# An antibody Fv against an XRE family regulator

A glycine, with no side chain to offer a partner, sits in a loop among the charged and hydrophobic residues of this site. It belongs to our target, a DNA-binding XRE family transcriptional regulator from Flavobacteriaceae.

Target sequence: MEILRLKDILKSKGITGKDLAEKVDVTPASISNIVQGNSFPKPELLLKISDVLDVDVRELFFPTKDFTPLNGFIEINNEVHRVKSLDDLKRIINIISPTK

Starting Fv: VH: QVQLQQSGPELVRPGASVKMSCKASGYSSTRLKIHWVKQRPGQALEWIGMIRRLFDDTTLNQKFRGKATLNVDKSSNTAYMQLSSLTSEDSAVYYCARLAWNHKYWGQGTTLTVSS VL: DIQMTQSPASLSASVGETVTITCRASENVGHSLTWYQQKQGKSPQLLVYNANNLAEGVPSRFSGSGSGTQFSLKINSLQPEDFGGYFCQHSKPGWGTFGGGTKLEVK

Every structure and every shift in binding here is computed, and none has been checked by measurement. Numbering runs sequentially along each chain, without an antibody numbering scheme. Binder residues are called heavy or light, and each design is built on the current lead and compared with it.

## The heavy-chain loops

Does heavy R31L, in CDR-H1, improve recognition of the target? Prediction: no, recognition worsens. A positive side chain becomes a hydrophobic one, but neither this design nor the starting Fv settles into a reliable pose, so contacts cannot tell us why.

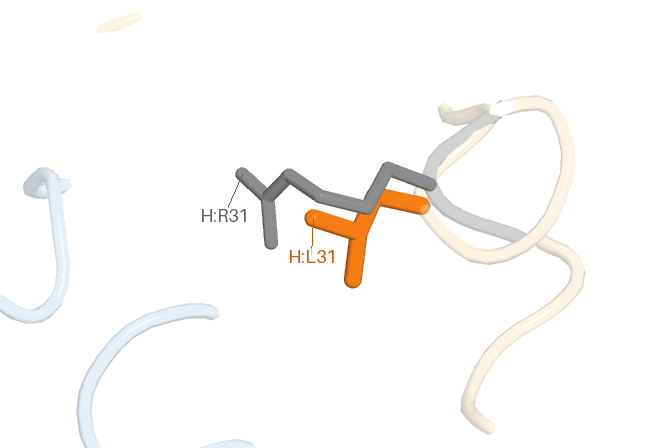
Heavy R31L in superposed models, old side chain gray and new orange, with no target residue (blue in these close-ups) near enough to draw. In every panel, a dashed line is a polar contact in that particular model; the description keeps to bonds found in a majority of the models.

True or false: heavy R98K, at the base of CDR-H3, changes binding very little. Prediction: false; binding deteriorates. Lysine keeps the charge but lacks arginine's broad hydrogen-bonding group. With the pose still uncertain, we cannot say whether that matters, and the starting Fv remains the lead.

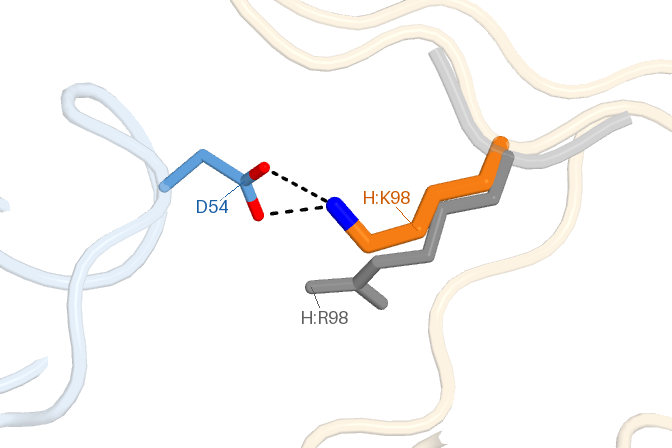
Heavy R98K in superposed models, with target D54.

Which way does heavy N102D, further along CDR-H3, push affinity? Prediction: up. Where the asparagine version has no dependable pose, the aspartate lies against target K13 and forms a salt bridge with it. Adding a negative charge with almost no change in shape plausibly helps anchor the loop. This design becomes the current lead.

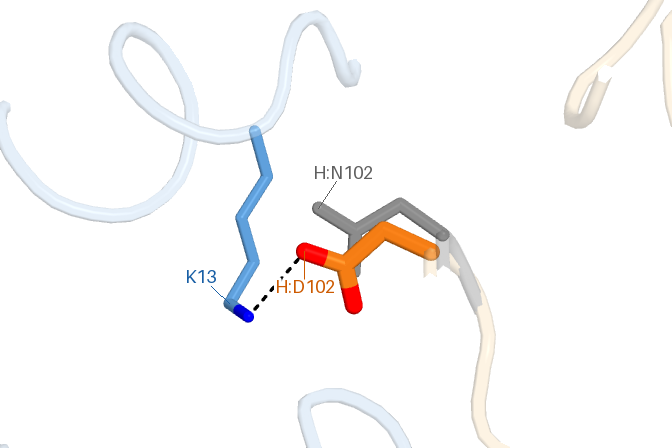
Heavy N102D with target K13.

Is the target recognized better with heavy W101K, next door? Prediction: no, far worse. The tryptophan covers target I15, L20, V52 and L53, along with D19 and K23; with lysine, the model no longer places the binder reliably. A charge is probably unwelcome on this largely hydrophobic patch, especially near the target's own lysines.

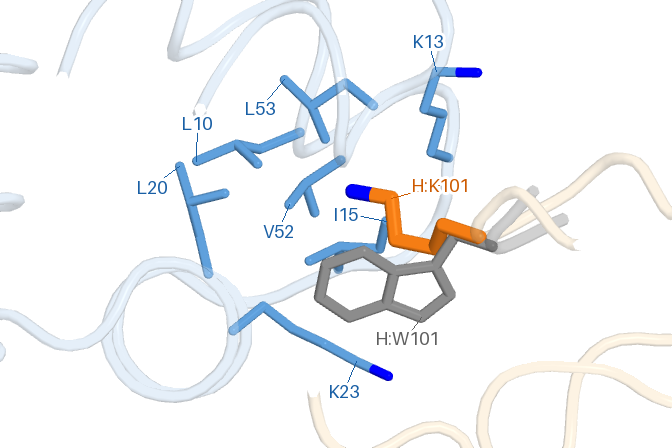
Heavy W101K in superposed models, with target residues including K13, I15, L20, K23, V52 and L53.

## The light-chain loops

True or false: light S32H, in CDR-L1, leaves binding much as it is. Prediction: false; binding improves. Serine only grazes target K23, whereas histidine rests against D19, E22 and K23 and hydrogen-bonds to E22. Elsewhere, heavy F55 gains contact with target D51, and light K92 loses its salt bridge to E22. A larger polar ring seems to suit this charged helix, and we carry it forward.

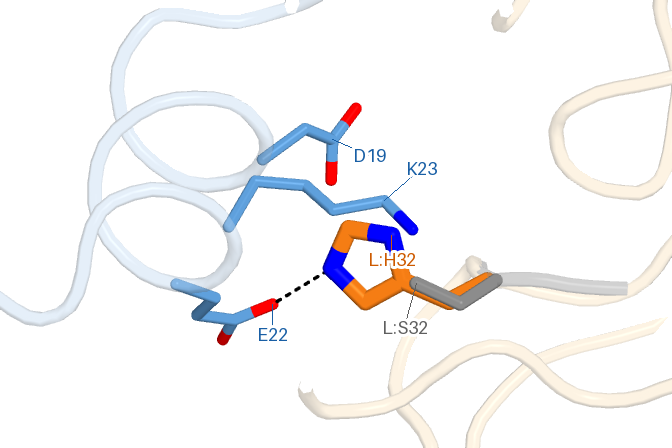
Light S32H with target D19, E22 and K23.

Would you expect light P93L, in CDR-L3, to raise or lower affinity? Prediction: it lowers it. Neither residue keeps a consistent hold on the target, so contacts do not explain the loss. Proline restricts the backbone and may help shape the loop, so it stays.

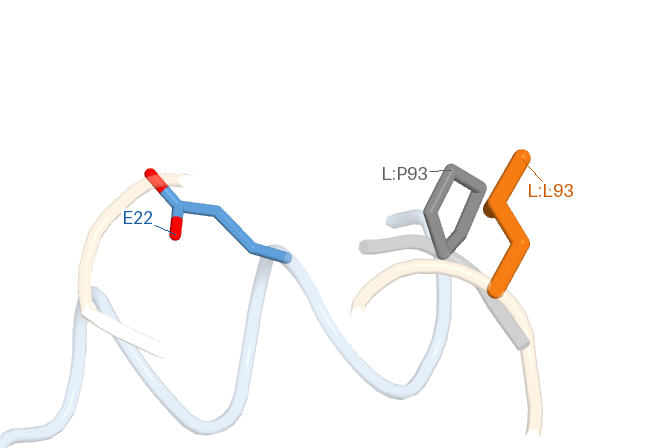
Light P93L with target E22.

Does light N53Y, in CDR-L2, give better recognition? Prediction: no, recognition worsens. Asparagine hydrogen-bonds to the backbone of target G14, the glycine we began with, while tyrosine merely leans on it. Light N50 picks up a bond to that backbone, but light H32 loses its packing on target E22, as does heavy F55 on D51. An exposed backbone may be better served by a small polar partner.

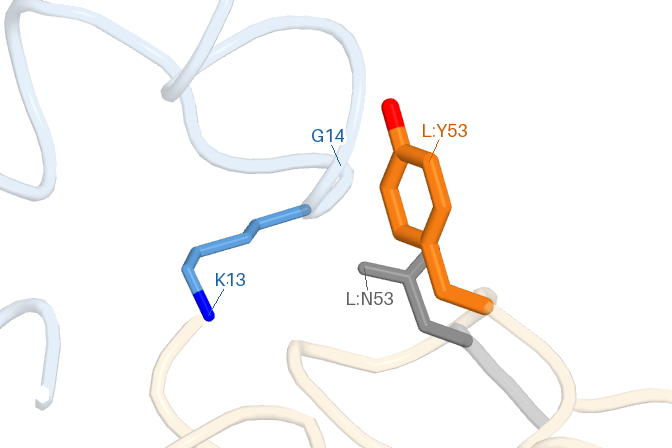
Light N53Y with target K13 and G14.

## CDR-H3 and the loops around it

True or false: heavy W101L makes little difference to binding. Prediction: false; binding improves. Leucine trades tryptophan's wide footprint for contact with target K13 and I15. Heavy H103 lets go of target D54, and heavy F55 of D51. The light chain, however, gains ground: its H31 meets target D19, its H32 hydrogen-bonds to K23, and its N50 reaches I15. A smaller hydrophobic residue may let the light chain settle closer. This is our new lead.

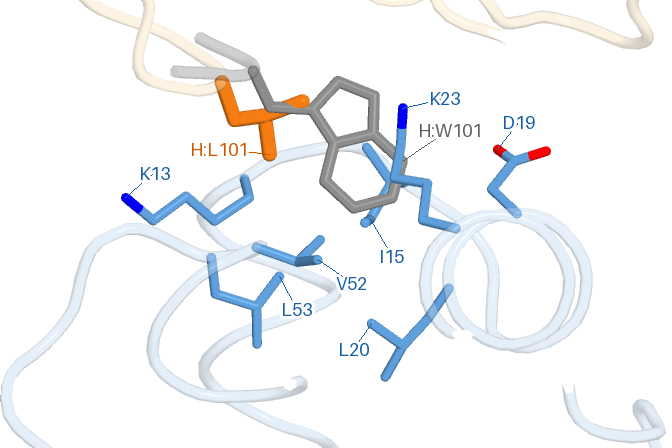
Heavy W101L with target K13, I15, D19, L20, K23, V52 and L53.

What is your view of heavy H103K/light S91D: does affinity go up or down? Prediction: up. Heavy position 103 has no lasting target contact before or after. In CDR-L3, light S91 only brushes target K23, but the aspartate forms a salt bridge with it, and light P93 now meets target E22 and K23. The charge pair is a tempting explanation, yet neither substitution is tested alone, so neither can claim the gain. Both go forward.

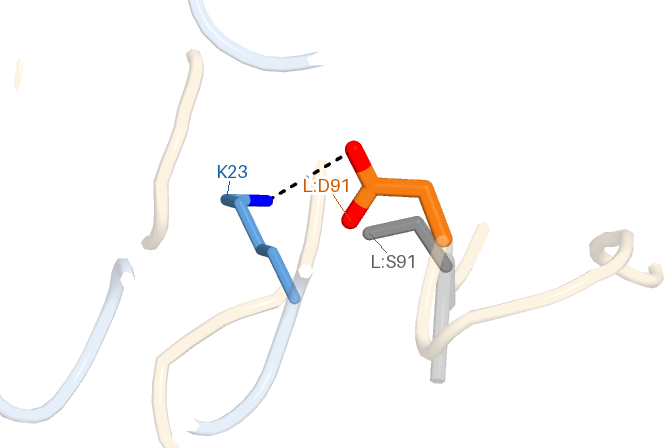
Light S91D with target K23.

Does heavy L101V improve recognition? Prediction: no, it worsens. Leucine in the current lead touches target K13, I15 and L53; valine keeps only I15 of these and adds K23. Light D91 gains a backbone hydrogen bond with target K23, and heavy D102 escapes the like charge of target D54. Against that, light H31 loses target D19 and light H32 its bond to K23. Valine may be too short to span the patch as leucine does.

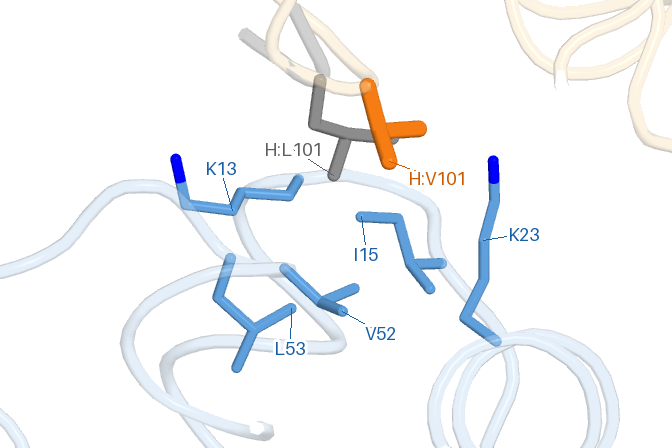
Heavy L101V with target K13, I15, K23, V52 and L53.

True or false: heavy T58I, in CDR-H2, hardly alters binding. Prediction: true. Neither threonine nor isoleucine engages the target consistently, and although light P93 slips off target E22, there is no clear net effect. The lead keeps its threonine.

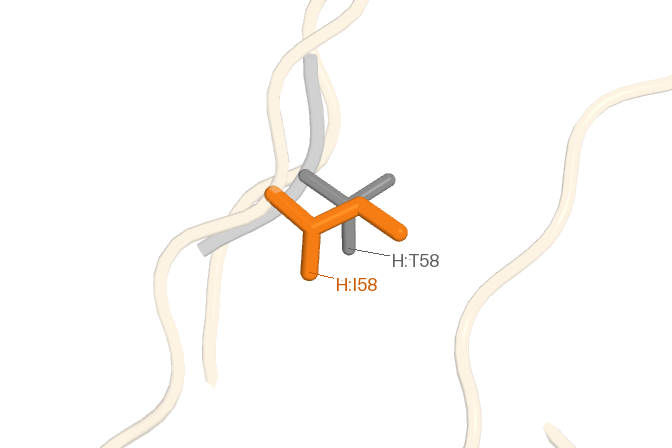
Heavy T58I, with no target residue near enough to draw.

Where does heavy F55L/L101V send affinity? Prediction: sharply down. In CDR-H2, leucine touches target L47 and K48 just as phenylalanine does. Valine again gives up target K13 and L53, now meeting I15, K23 and V52, with a backbone hydrogen bond to V52. Heavy K33 and R98 gain contacts with target D51, while light H31 loses D19 and light N50 loses I15.

Since L101V alone is predicted to cost less, F55L probably adds to the damage, at least in this combination. The aromatic ring may fit better, though its unchanged partners do not show why.

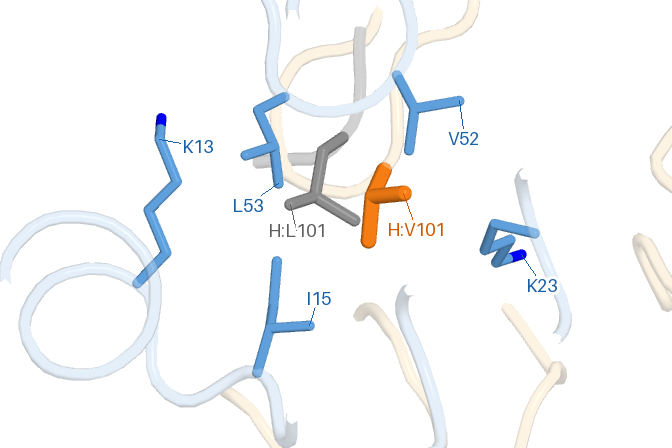
Heavy L101V, from the F55L/L101V design, with target K13, I15, K23, V52 and L53.

Is recognition any better with heavy L101F? Prediction: no, it is worse. Phenylalanine loses target K13 but covers I15, D19, L20, K23, V52 and L53, much as tryptophan does, and bonds to the V52 backbone. Heavy R98 gains a salt bridge to target D51, and light D91 a backbone bond with K23. Yet light H32 loses its bond to K23, and light N50 its contact with I15. Both aromatics touch more of the target than leucine and fare worse, perhaps because their bulk keeps the light chain from seating well.

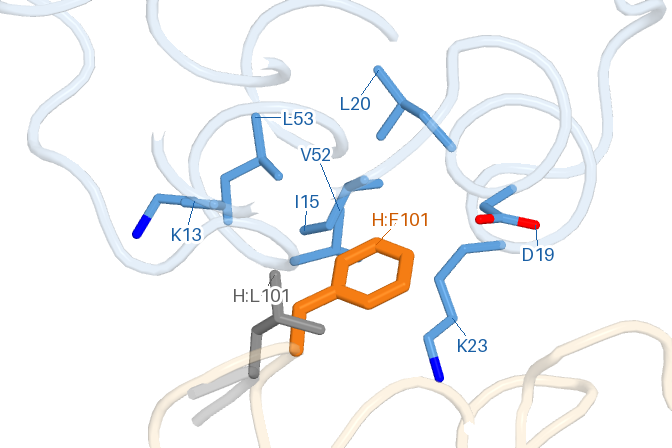
Heavy L101F with target K13, I15, D19, L20, K23, V52 and L53.

True or false: heavy K104H, in CDR-H3, has little effect on binding. Prediction: false; binding improves. Neither side chain holds on to the target, and light P93 even loses target E22 and K23, so the contacts leave the gain unexplained. An effect on loop shape or charge is possible. The histidine joins the lead.

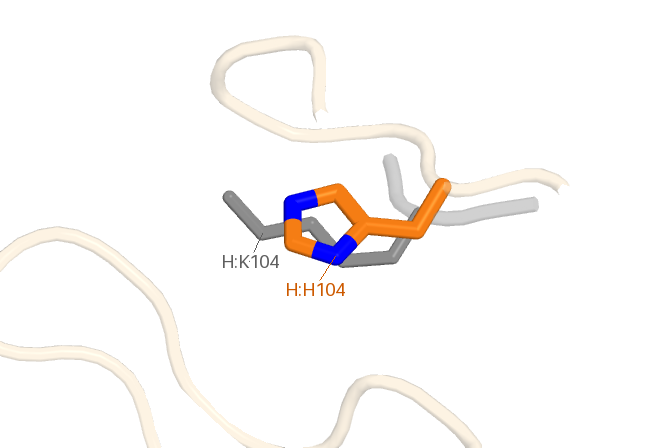
Heavy K104H, with no target residue near enough to draw.

Do you think heavy D102W moves affinity up or down? Prediction: far down. Tryptophan lies against target K13, I15 and L53 and removes the like-charge pairing with D54, but it forfeits the salt bridge to K13. Heavy L101 shifts from target K13 and L53 toward K23, and light N50 loses I15. Aspartate outperforms both asparagine and tryptophan in the models, which suggests that the negative charge matters; the ring may also crowd its neighbor.

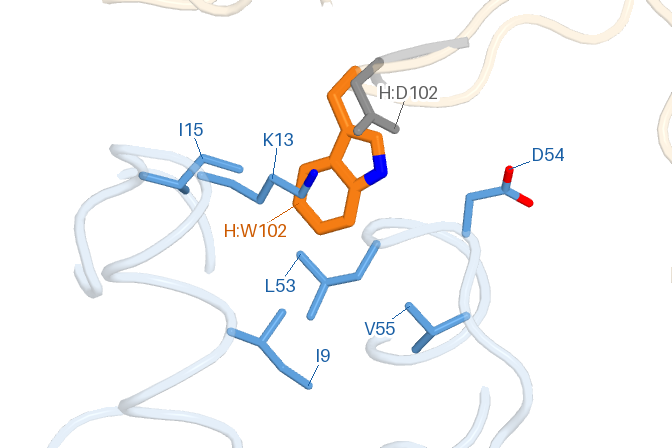
Heavy D102W with target I9, K13, I15, L53, D54 and V55.

## CDR-L1 at the charged helix

Does light G30F improve recognition of the target? Prediction: no, recognition worsens. Glycine scarcely reaches target E22. Phenylalanine makes real contact with it, but light H31 comes away from target D19. A hydrophobic ring is probably a poor partner for glutamate, and the loop may need glycine's flexibility. The glycine stays.

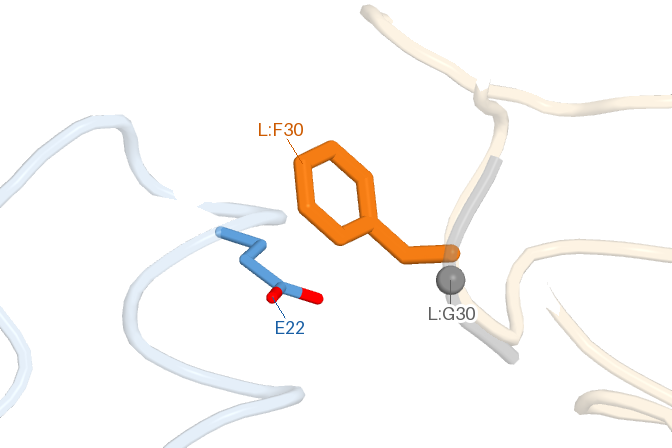
Light G30F with target E22.

True or false: light G30L changes binding very little. Prediction: false; binding deteriorates greatly. Leucine also presses against target E22, and this time light H32 loses its hydrogen bond to that residue. Both hydrophobic replacements disturb a neighboring histidine, suggesting that added bulk here costs more than it brings.

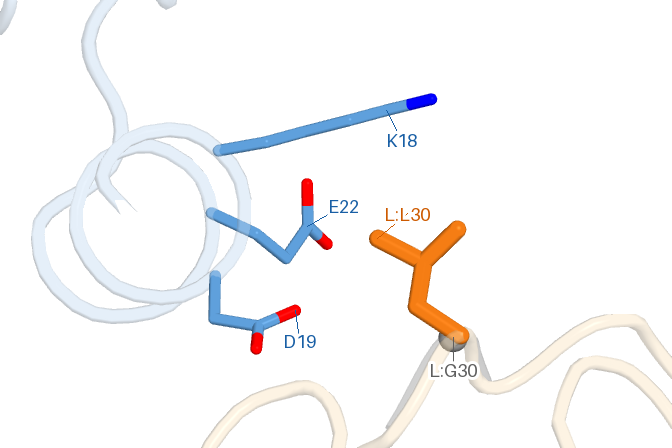
Light G30L with target K18, D19 and E22.

## The interface as a whole

The best design overall carries heavy W101L/N102D/H103K/K104H and light S32H/S91D. It is predicted to bind far better than the starting Fv, with a confidently modelled interface.

Final Fv: VH: QVQLQQSGPELVRPGASVKMSCKASGYSSTRLKIHWVKQRPGQALEWIGMIRRLFDDTTLNQKFRGKATLNVDKSSNTAYMQLSSLTSEDSAVYYCARLALDKHYWGQGTTLTVSS VL: DIQMTQSPASLSASVGETVTITCRASENVGHHLTWYQQKQGKSPQLLVYNANNLAEGVPSRFSGSGSGTQFSLKINSLQPEDFGGYFCQHDKPGWGTFGGGTKLEVK

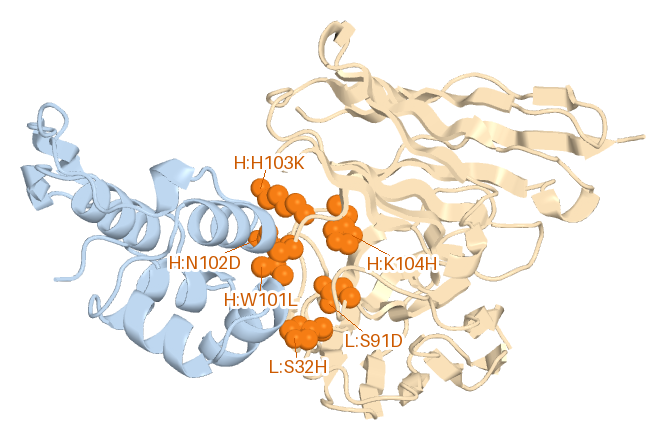
The final complex, with the target pale blue, the binder pale orange and the side chains that differ from the start as orange spheres.

So what does this target want? The predictions favor a medium-sized hydrophobic residue surrounded by matched charges. Leucine at heavy 101 sits on target K13, I15 and L53, while aspartates at heavy 102 and light 91 pair with target K13 and K23.

The target's acids take positive partners: heavy K33 and R52 for D51, and heavy R31 and R98 for D54. Those last two salt bridges may explain, in hindsight, the predicted losses with R31L and R98K. Nearby, heavy L54 and F55 cover target L47, with the aromatic ring apparently preferred at 55.

On the light chain, the models favor polar side chains: H31, H32 and N50 bond to the helix bearing target D19, E22 and K23, while Y49 and N53 bond to the backbone of target K13 and G14.

The predictions argue against lysine, valine or an aromatic at heavy 101, tryptophan at heavy 102, tyrosine at light 53, leucine in place of the proline at light 93, and hydrophobic bulk at light 30. At this site, touching more of the target is no guarantee of better predicted binding, particularly when a neighbor loses its hold.